A patch of exposed hydrophobic side chains bordered by lysines and glutamates poses a mixed chemical problem. A binder has to cover the oily surface while accommodating the charges and backbone polar groups around it. Here the patch belongs to the BACK domain of human Kelch-like protein 12, and the binder is a helical miniprotein of 83 residues.

Target sequence: CLGIRDFAETHNCVDLMQAAEVFSQKHFPEVVQHEEFILLSQGEVEKLIKCDEIQVDSEEPVFEAVINWVKHAKKEREESLPNLLQYVRMPLLTPRYITDVI

Starting binder: MLRLMMRILAVIMSPYPKSAIRDNRREAEEIFYIAKRIKQARSKEERRYYRRELYRVLERIDPKYRYAFQLFALITVLLTPHP

Co-folded model of the target and the binder:
Amino acid sequence: CLGIRDFAETHNCVDLMQAAEVFSQKHFPEVVQHEEFILLSQGEVEKLIKCDEIQVDSEEPVFEAVINWVKHAKKEREESLPNLLQYVRMPLLTPRYITDVI
Amino acid sequence: MLRLMMRILAVIMSPYPKSAIRDNRREAEEIFYIAKRIKQARSKEERRYYRRELYRVLERIDPKYRYAFQLFALITVLLTPHP
């Protein structure tokens, strides 16, 4: 879906771009697992995670997407982590999730 | 890595007074190193030992901040490389 969004921008198709954005919001956990996600810039990741319309039942997928993005190029990206975490609602992570991952 | 993690703790603790981090700085450093040892444990017994140590430190922290320090530990574990 991220690739679809880039394609639509190249061909200047507004309707296709809107559908790609809705798809990304609707299928956020799947989108962030795609290998194209880790190629995004910090600004593109920020734009994606700031969107209030993301269709997620919980905050853990958003948190994990940020962590995984940083870990893919940790030396280059770790300084971005404080900025990106401002957009993650970390108090919504469940105590069970925290305990299980630790 | 500790310097980065203290910046992250500041983000986690942003709703709280600045004194909350200052007054618990030693505990933050203890939690940081314990969390790294949890990730790099080489046996289930070693991991269980350091998890118990983590929760003992957390119990010394005022309950209203405890969740924030758990988040700090979580992120430290996630950023620590596998052994």

Every verdict on binding below comes from scoring the interface of a predicted structure, so both structures and outcomes are computed rather than measured. Each candidate adds mutations to the reference, the best binder so far, and is compared with it.

The first candidate, R51Y+L78V, is predicted to be deleterious. On binder helix 4, Leu78 touches the target's Phe63, Ile67 and Val101, but the shorter valine reaches only Ile67 of these. On helix 3, the new Tyr51 keeps arginine's hydrogen bond to the backbone of target Thr99. Thinner packing at position 78 is therefore the likelier cause, though the pair cannot be separated.

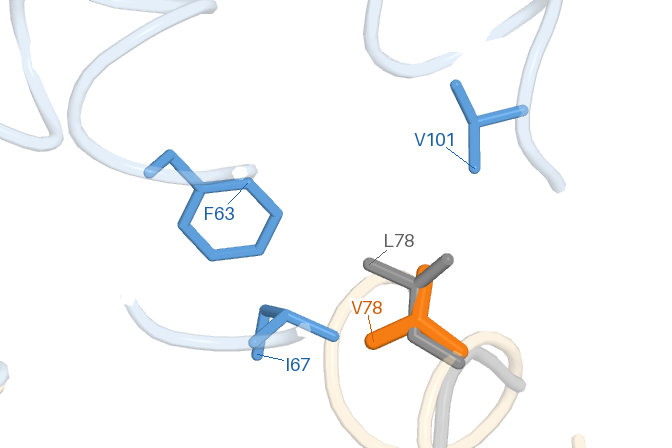
L78V beside target Phe63, Ile67 and Val101, with the old side chain in gray, the new one in orange and target residues in blue. Each close-up shows one of several predicted models, with close polar atoms joined by dashes; the discussion ignores those that don't recur across predictions.

With Y55H, predicted affinity is essentially unchanged. The binder's Tyr55, on helix 3, only grazes target Thr99 and Ile102, and histidine makes no lasting contact. There seems to be little to lose here, and the starting design remains the reference.

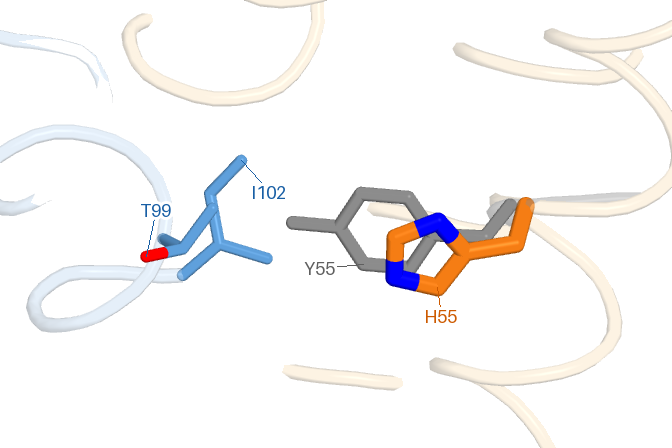
Y55H near target Thr99 and Ile102.

Y55W+L78F lowers predicted affinity sharply. Tryptophan finds no stable partner. Phenylalanine meets the same hydrophobic residues as the binder's Leu78, but the backbone hydrogen bond from this position to target Lys71 disappears, as does the bond from binder Arg51 to target Thr99. The rigid ring may keep the binder from seating properly.

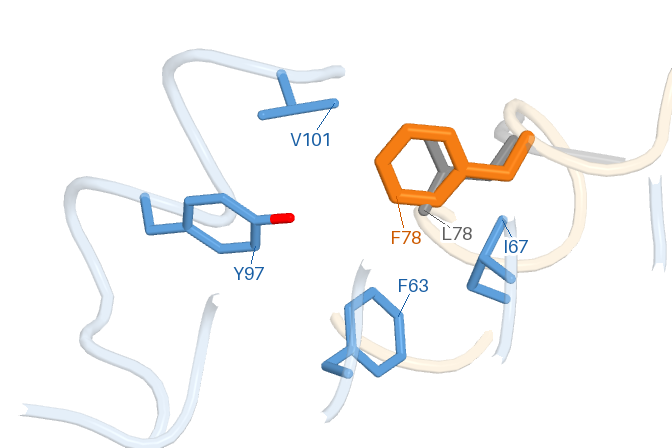
L78F among target Phe63, Ile67, Tyr97 and Val101.

F32Y, on binder helix 2, is predicted to be neutral. Neither ring engages the target consistently, so the added hydroxyl has no evident job at the interface. The mutation is not kept.

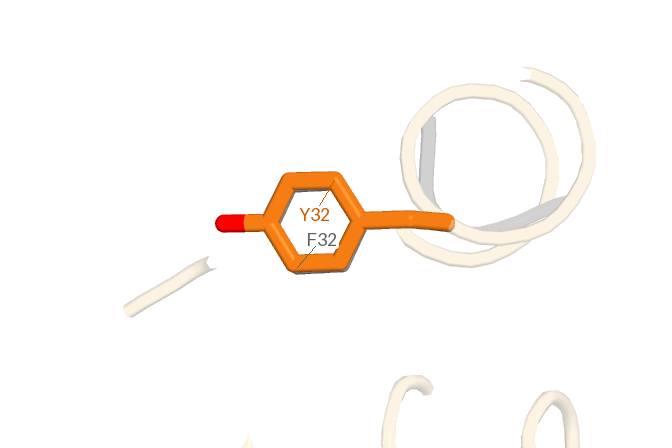
F32Y, with no target residue near enough to be drawn.

Predicted affinity decreases with I12W, on binder helix 1. Tryptophan rests against target Met90 just as isoleucine does. Some contacts form elsewhere, but binder Val11 leaves target Leu85, and binder Leu78 loses its backbone bond to target Lys71. The large indole appears to shift the binder without finding new partners of its own.

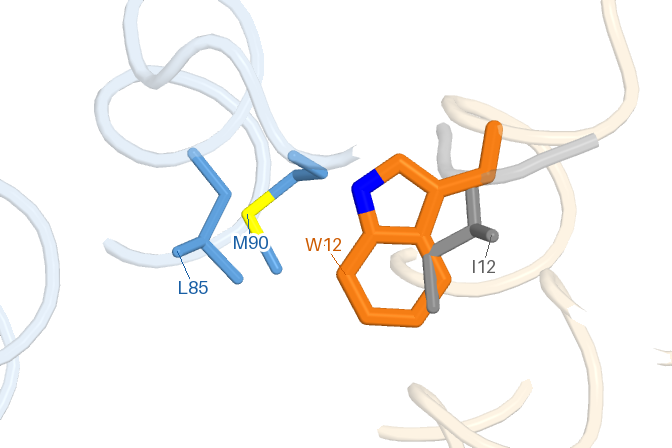
I12W next to target Leu85 and Met90.

Y67H+L74A, both on helix 4, is predicted to be beneficial and becomes the reference. Histidine gives up tyrosine's hydrogen bond to the backbone of target Met90 but keeps the one to Leu93. Alanine retains contact with target Val101 and Ile102 while releasing Phe63, Tyr97 and Ile98. Meanwhile, the binder's Leu71 now reaches target Phe63 and Leu93. Smaller side chains may let the helix settle more comfortably, although neither mutation can take sole credit.

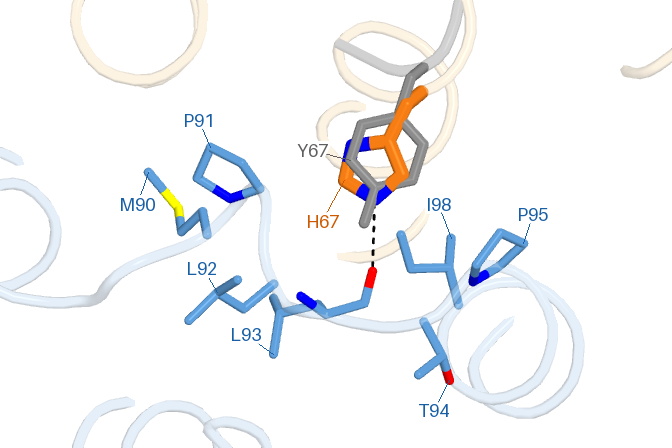
Y67H alongside the target stretch from Met90 to Pro95, with Ile98.

Y55L+H67Y is predicted to be deleterious. Restoring tyrosine recovers the hydrogen bond to target Met90, yet binder Leu71 loses its contacts with target Phe63 and Leu93. The new Leu55 has no steady partner. Because position 55 tolerates histidine in the starting design, suspicion falls mainly on the tyrosine, whose extra bond may come at the expense of nearby packing.

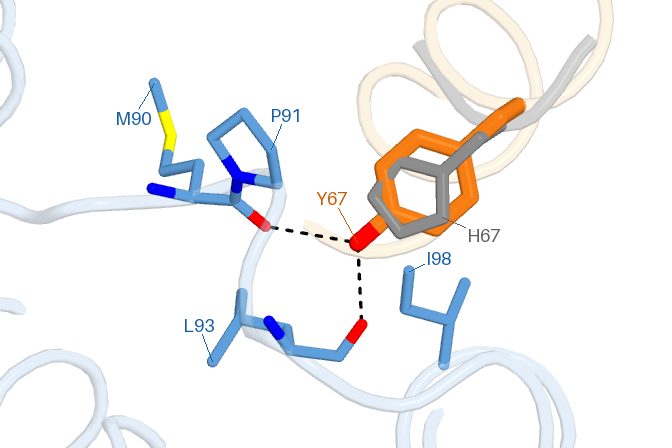
H67Y with target Met90, Pro91, Leu93 and Ile98.

For I12F+L78Y, predicted affinity falls steeply. The binder's Phe12 gains target Leu85 as its neighbor Val11 loses it, and binder Tyr78 lacks the backbone bond to target Lys71. Both effects echo the earlier aromatic substitutions, suggesting that rings fit poorly at these positions.

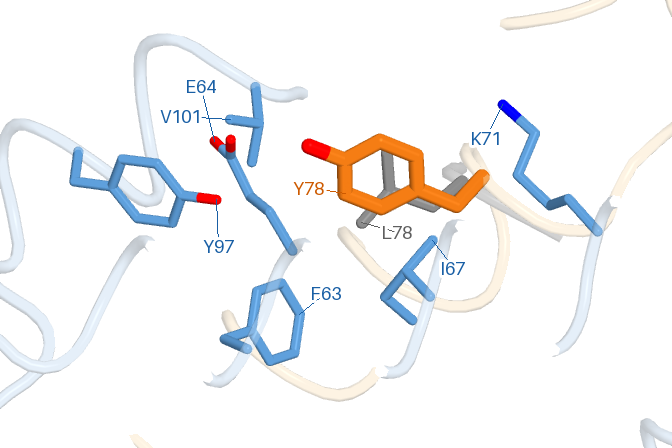
L78Y surrounded by target residues including Phe63, Ile67, Lys71 and Val101.

L4R+Q70I is predicted to be strongly deleterious. On helix 1, arginine trades leucine's contact with target Pro82 for a salt bridge to Glu78, while the existing bridge from binder Arg7 to target Glu79 breaks. On helix 4, Ile70 stays as peripheral as the glutamine it replaces. Binder Arg47 also loses its bond to the backbone of target Ile102, so the new charge pair may not repay what is disturbed.

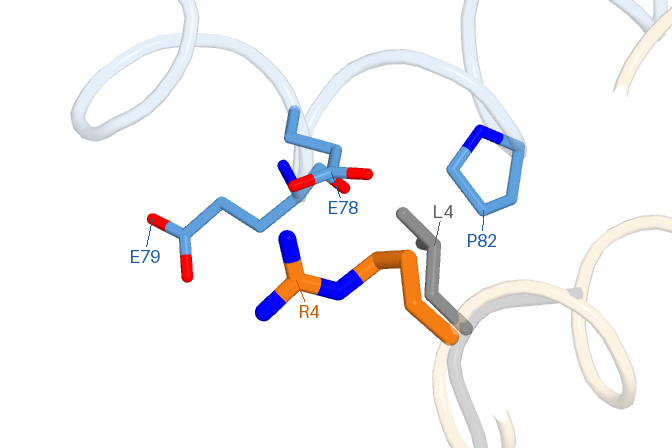
L4R facing target Glu78, Glu79 and Pro82.

R7Y+A74Y brings a large decrease in predicted affinity. The complex cannot be modelled reliably, so there are no new contacts to interpret. Tyrosine cannot reproduce the salt bridge from binder Arg7 to target Glu79, and a ring replacing binder Ala74 might crowd target Val101 and Ile102, but either explanation is conjecture.

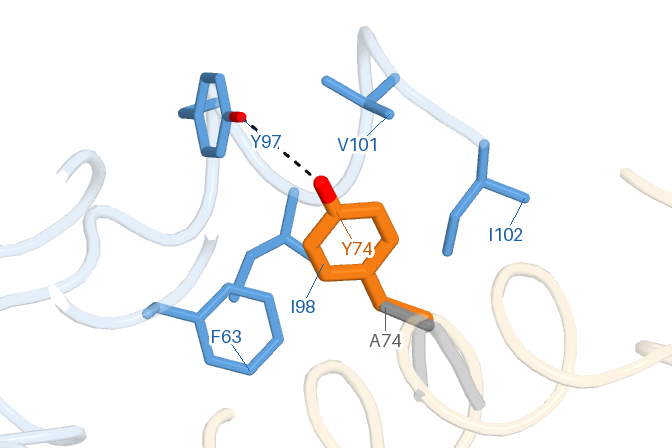
A74Y with target Phe63, Tyr97, Ile98, Val101 and Ile102.

Q70Y leaves predicted affinity about where it is. Where glutamine only brushes target Ile98, Thr99 and Ile102, tyrosine lies against them and hydrogen-bonds to Thr99. The contacts do not explain why this brings no gain, and the reference stands.

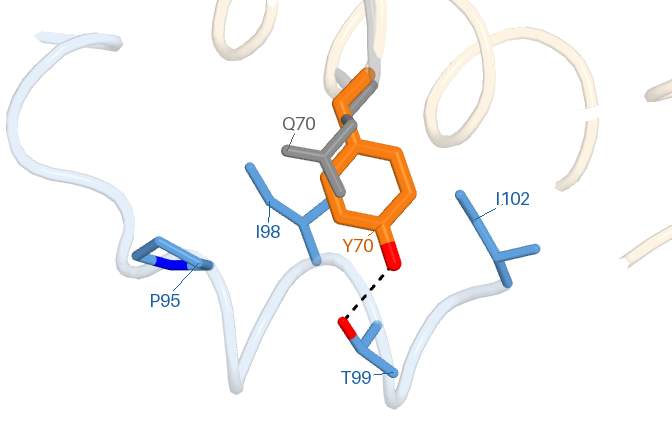
Q70Y beside target Pro95, Ile98, Thr99 and Ile102.

The helix 3 pair R51D+L54M decreases predicted affinity. In the reference, the binder's Arg51 and Leu54 both touch target Ile102, and the arginine also bonds to its backbone. Neither replacement holds a contact. Aspartate is short and cannot donate that hydrogen bond, which plausibly accounts for part of the loss.

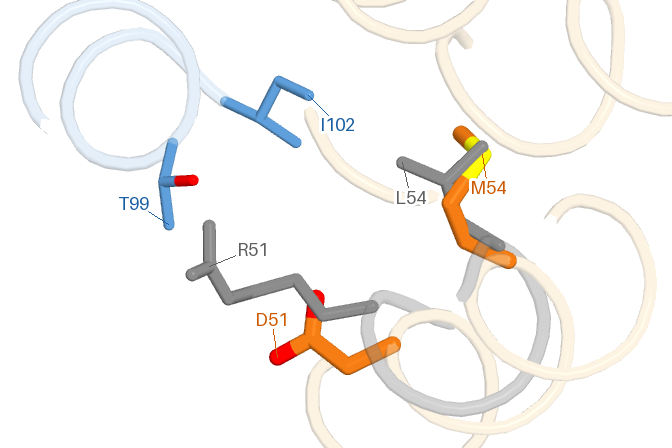
R51D+L54M near target Thr99 and Ile102.

Predicted affinity drops markedly with I12Y+A73V. Tyrosine reaches target Leu85, which binder Val11 again loses. Similarly, Val73 on helix 4 picks up target Ile102 as binder Ala74 lets go of it, and binder Leu71 parts from target Phe63. The added bulk seems to displace existing packing.

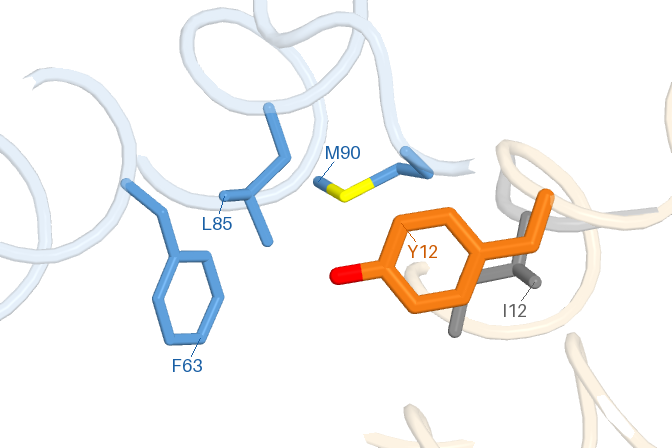
I12Y with target Phe63, Leu85 and Met90.

L4K+I12V is predicted to be deleterious. Lysine forms salt bridges with target Glu78 and Glu79 but, like arginine, abandons Pro82. Valine still touches target Met90, yet binder Ile8 loses target Pro82 and Leu85. Exposed salt bridges compete with water and may be poor compensation for hydrophobic contact along helix 1.

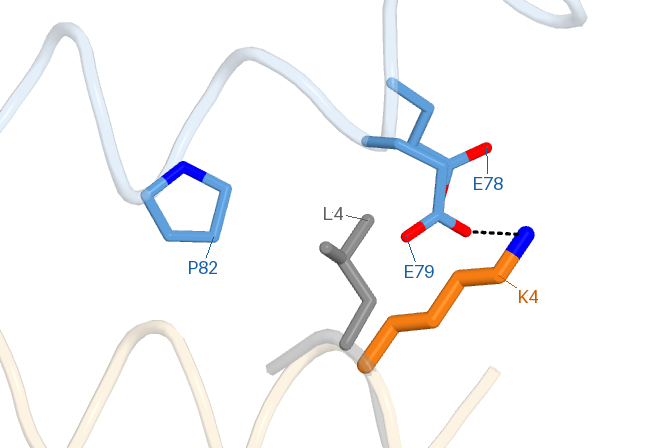
L4K beside target Glu78, Glu79 and Pro82.

With L71I, on helix 4, predicted affinity increases, and this candidate becomes the reference. Isoleucine keeps target Met90 and Ile98 while giving up Phe63 and Leu93, so those contacts are evidently dispensable. Nearby, binder His67 gains a contact with target Pro95 and a hydrogen bond to the backbone of Pro91. The isomers differ in shape rather than size, and branching closer to the backbone may position the helix better against this part of the target.

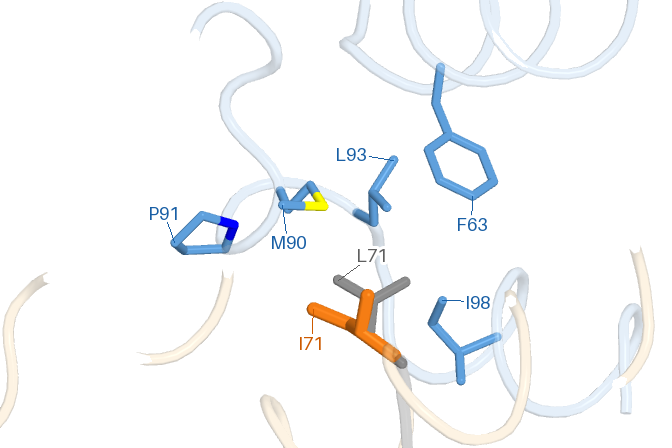
L71I among target Phe63, Met90, Pro91, Leu93 and Ile98.

Q70A+L79M is predicted to be slightly beneficial and is carried forward. Alanine remains at the margin of the interface. Farther along helix 4, methionine preserves leucine's contacts with target Lys74 and Leu81, including the backbone bond to Lys74. Binder Ile38 loses target Ile102, and binder His67 loses its bond to target Pro91, so the contacts do not account for the small gain. Alanine's preference for helices or methionine's flexibility could contribute.

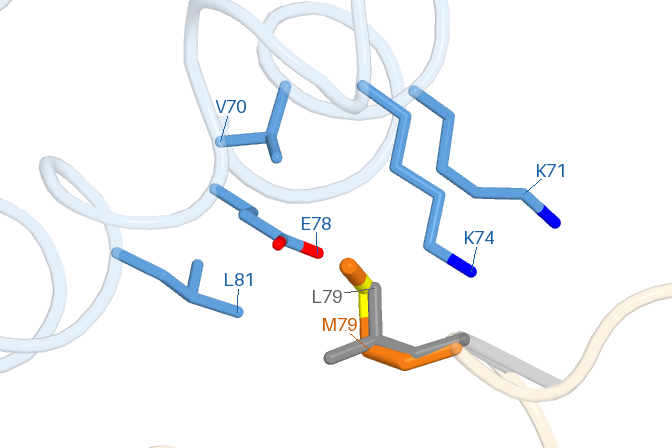
L79M with target Val70, Lys71, Lys74, Glu78 and Leu81.

The best design overall carries Y67H+Q70A+L71I+L74A+L79M. Its interface is modelled with confidence, and its predicted affinity is far higher than that of the starting binder.

Final sequence: MLRLMMRILAVIMSPYPKSAIRDNRREAEEIFYIAKRIKQARSKEERRYYRRELYRVLERIDPKYRHAFAIFAAITVLMTPHP

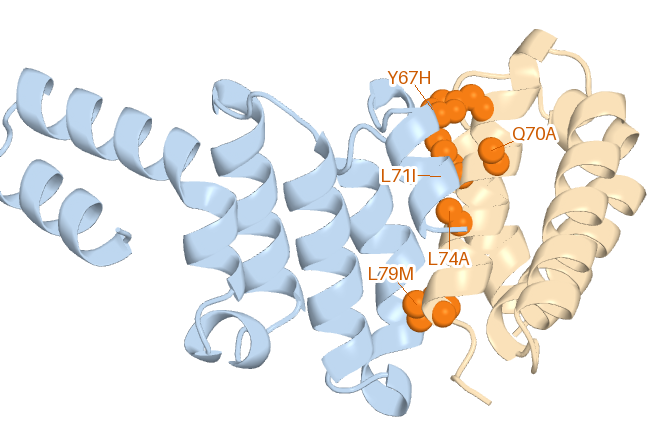
The final complex, with the target in pale blue, the binder in pale orange and side chains that differ from the start as orange spheres.

For this target, the predictions favor an interface carried by binder helices 1 and 4 and built mostly from aliphatic side chains. On helix 1, Leu4, Ile8, Val11 and Ile12 cover the target surface around Pro82, Leu85 and Met90, while binder Arg7 pairs with target Glu79. On helix 4, the favored combination is a compact hydrogen-bonding histidine at 67, isoleucines at 71 and 75, a small alanine at 74, leucine at 78, and methionine or leucine at 79. Helix 3 supplies the long donors Arg47 and Arg51 to the target backbone at Thr99 and Ile102, with binder Leu54 alongside. Binder positions 32, 55 and 70 show little response to the single mutations tried.

The predictions disfavor designs with aromatic rings at binder positions 12 or 78, valine at either, a positive charge at 4, replacements for Arg51, or tyrosines at 7 and 74 together. Most of these warnings come from paired mutations, so individual blame is uncertain. Across the series, predicted affinity seems to depend more on side chains that fit together than on added bulk or extra contacts.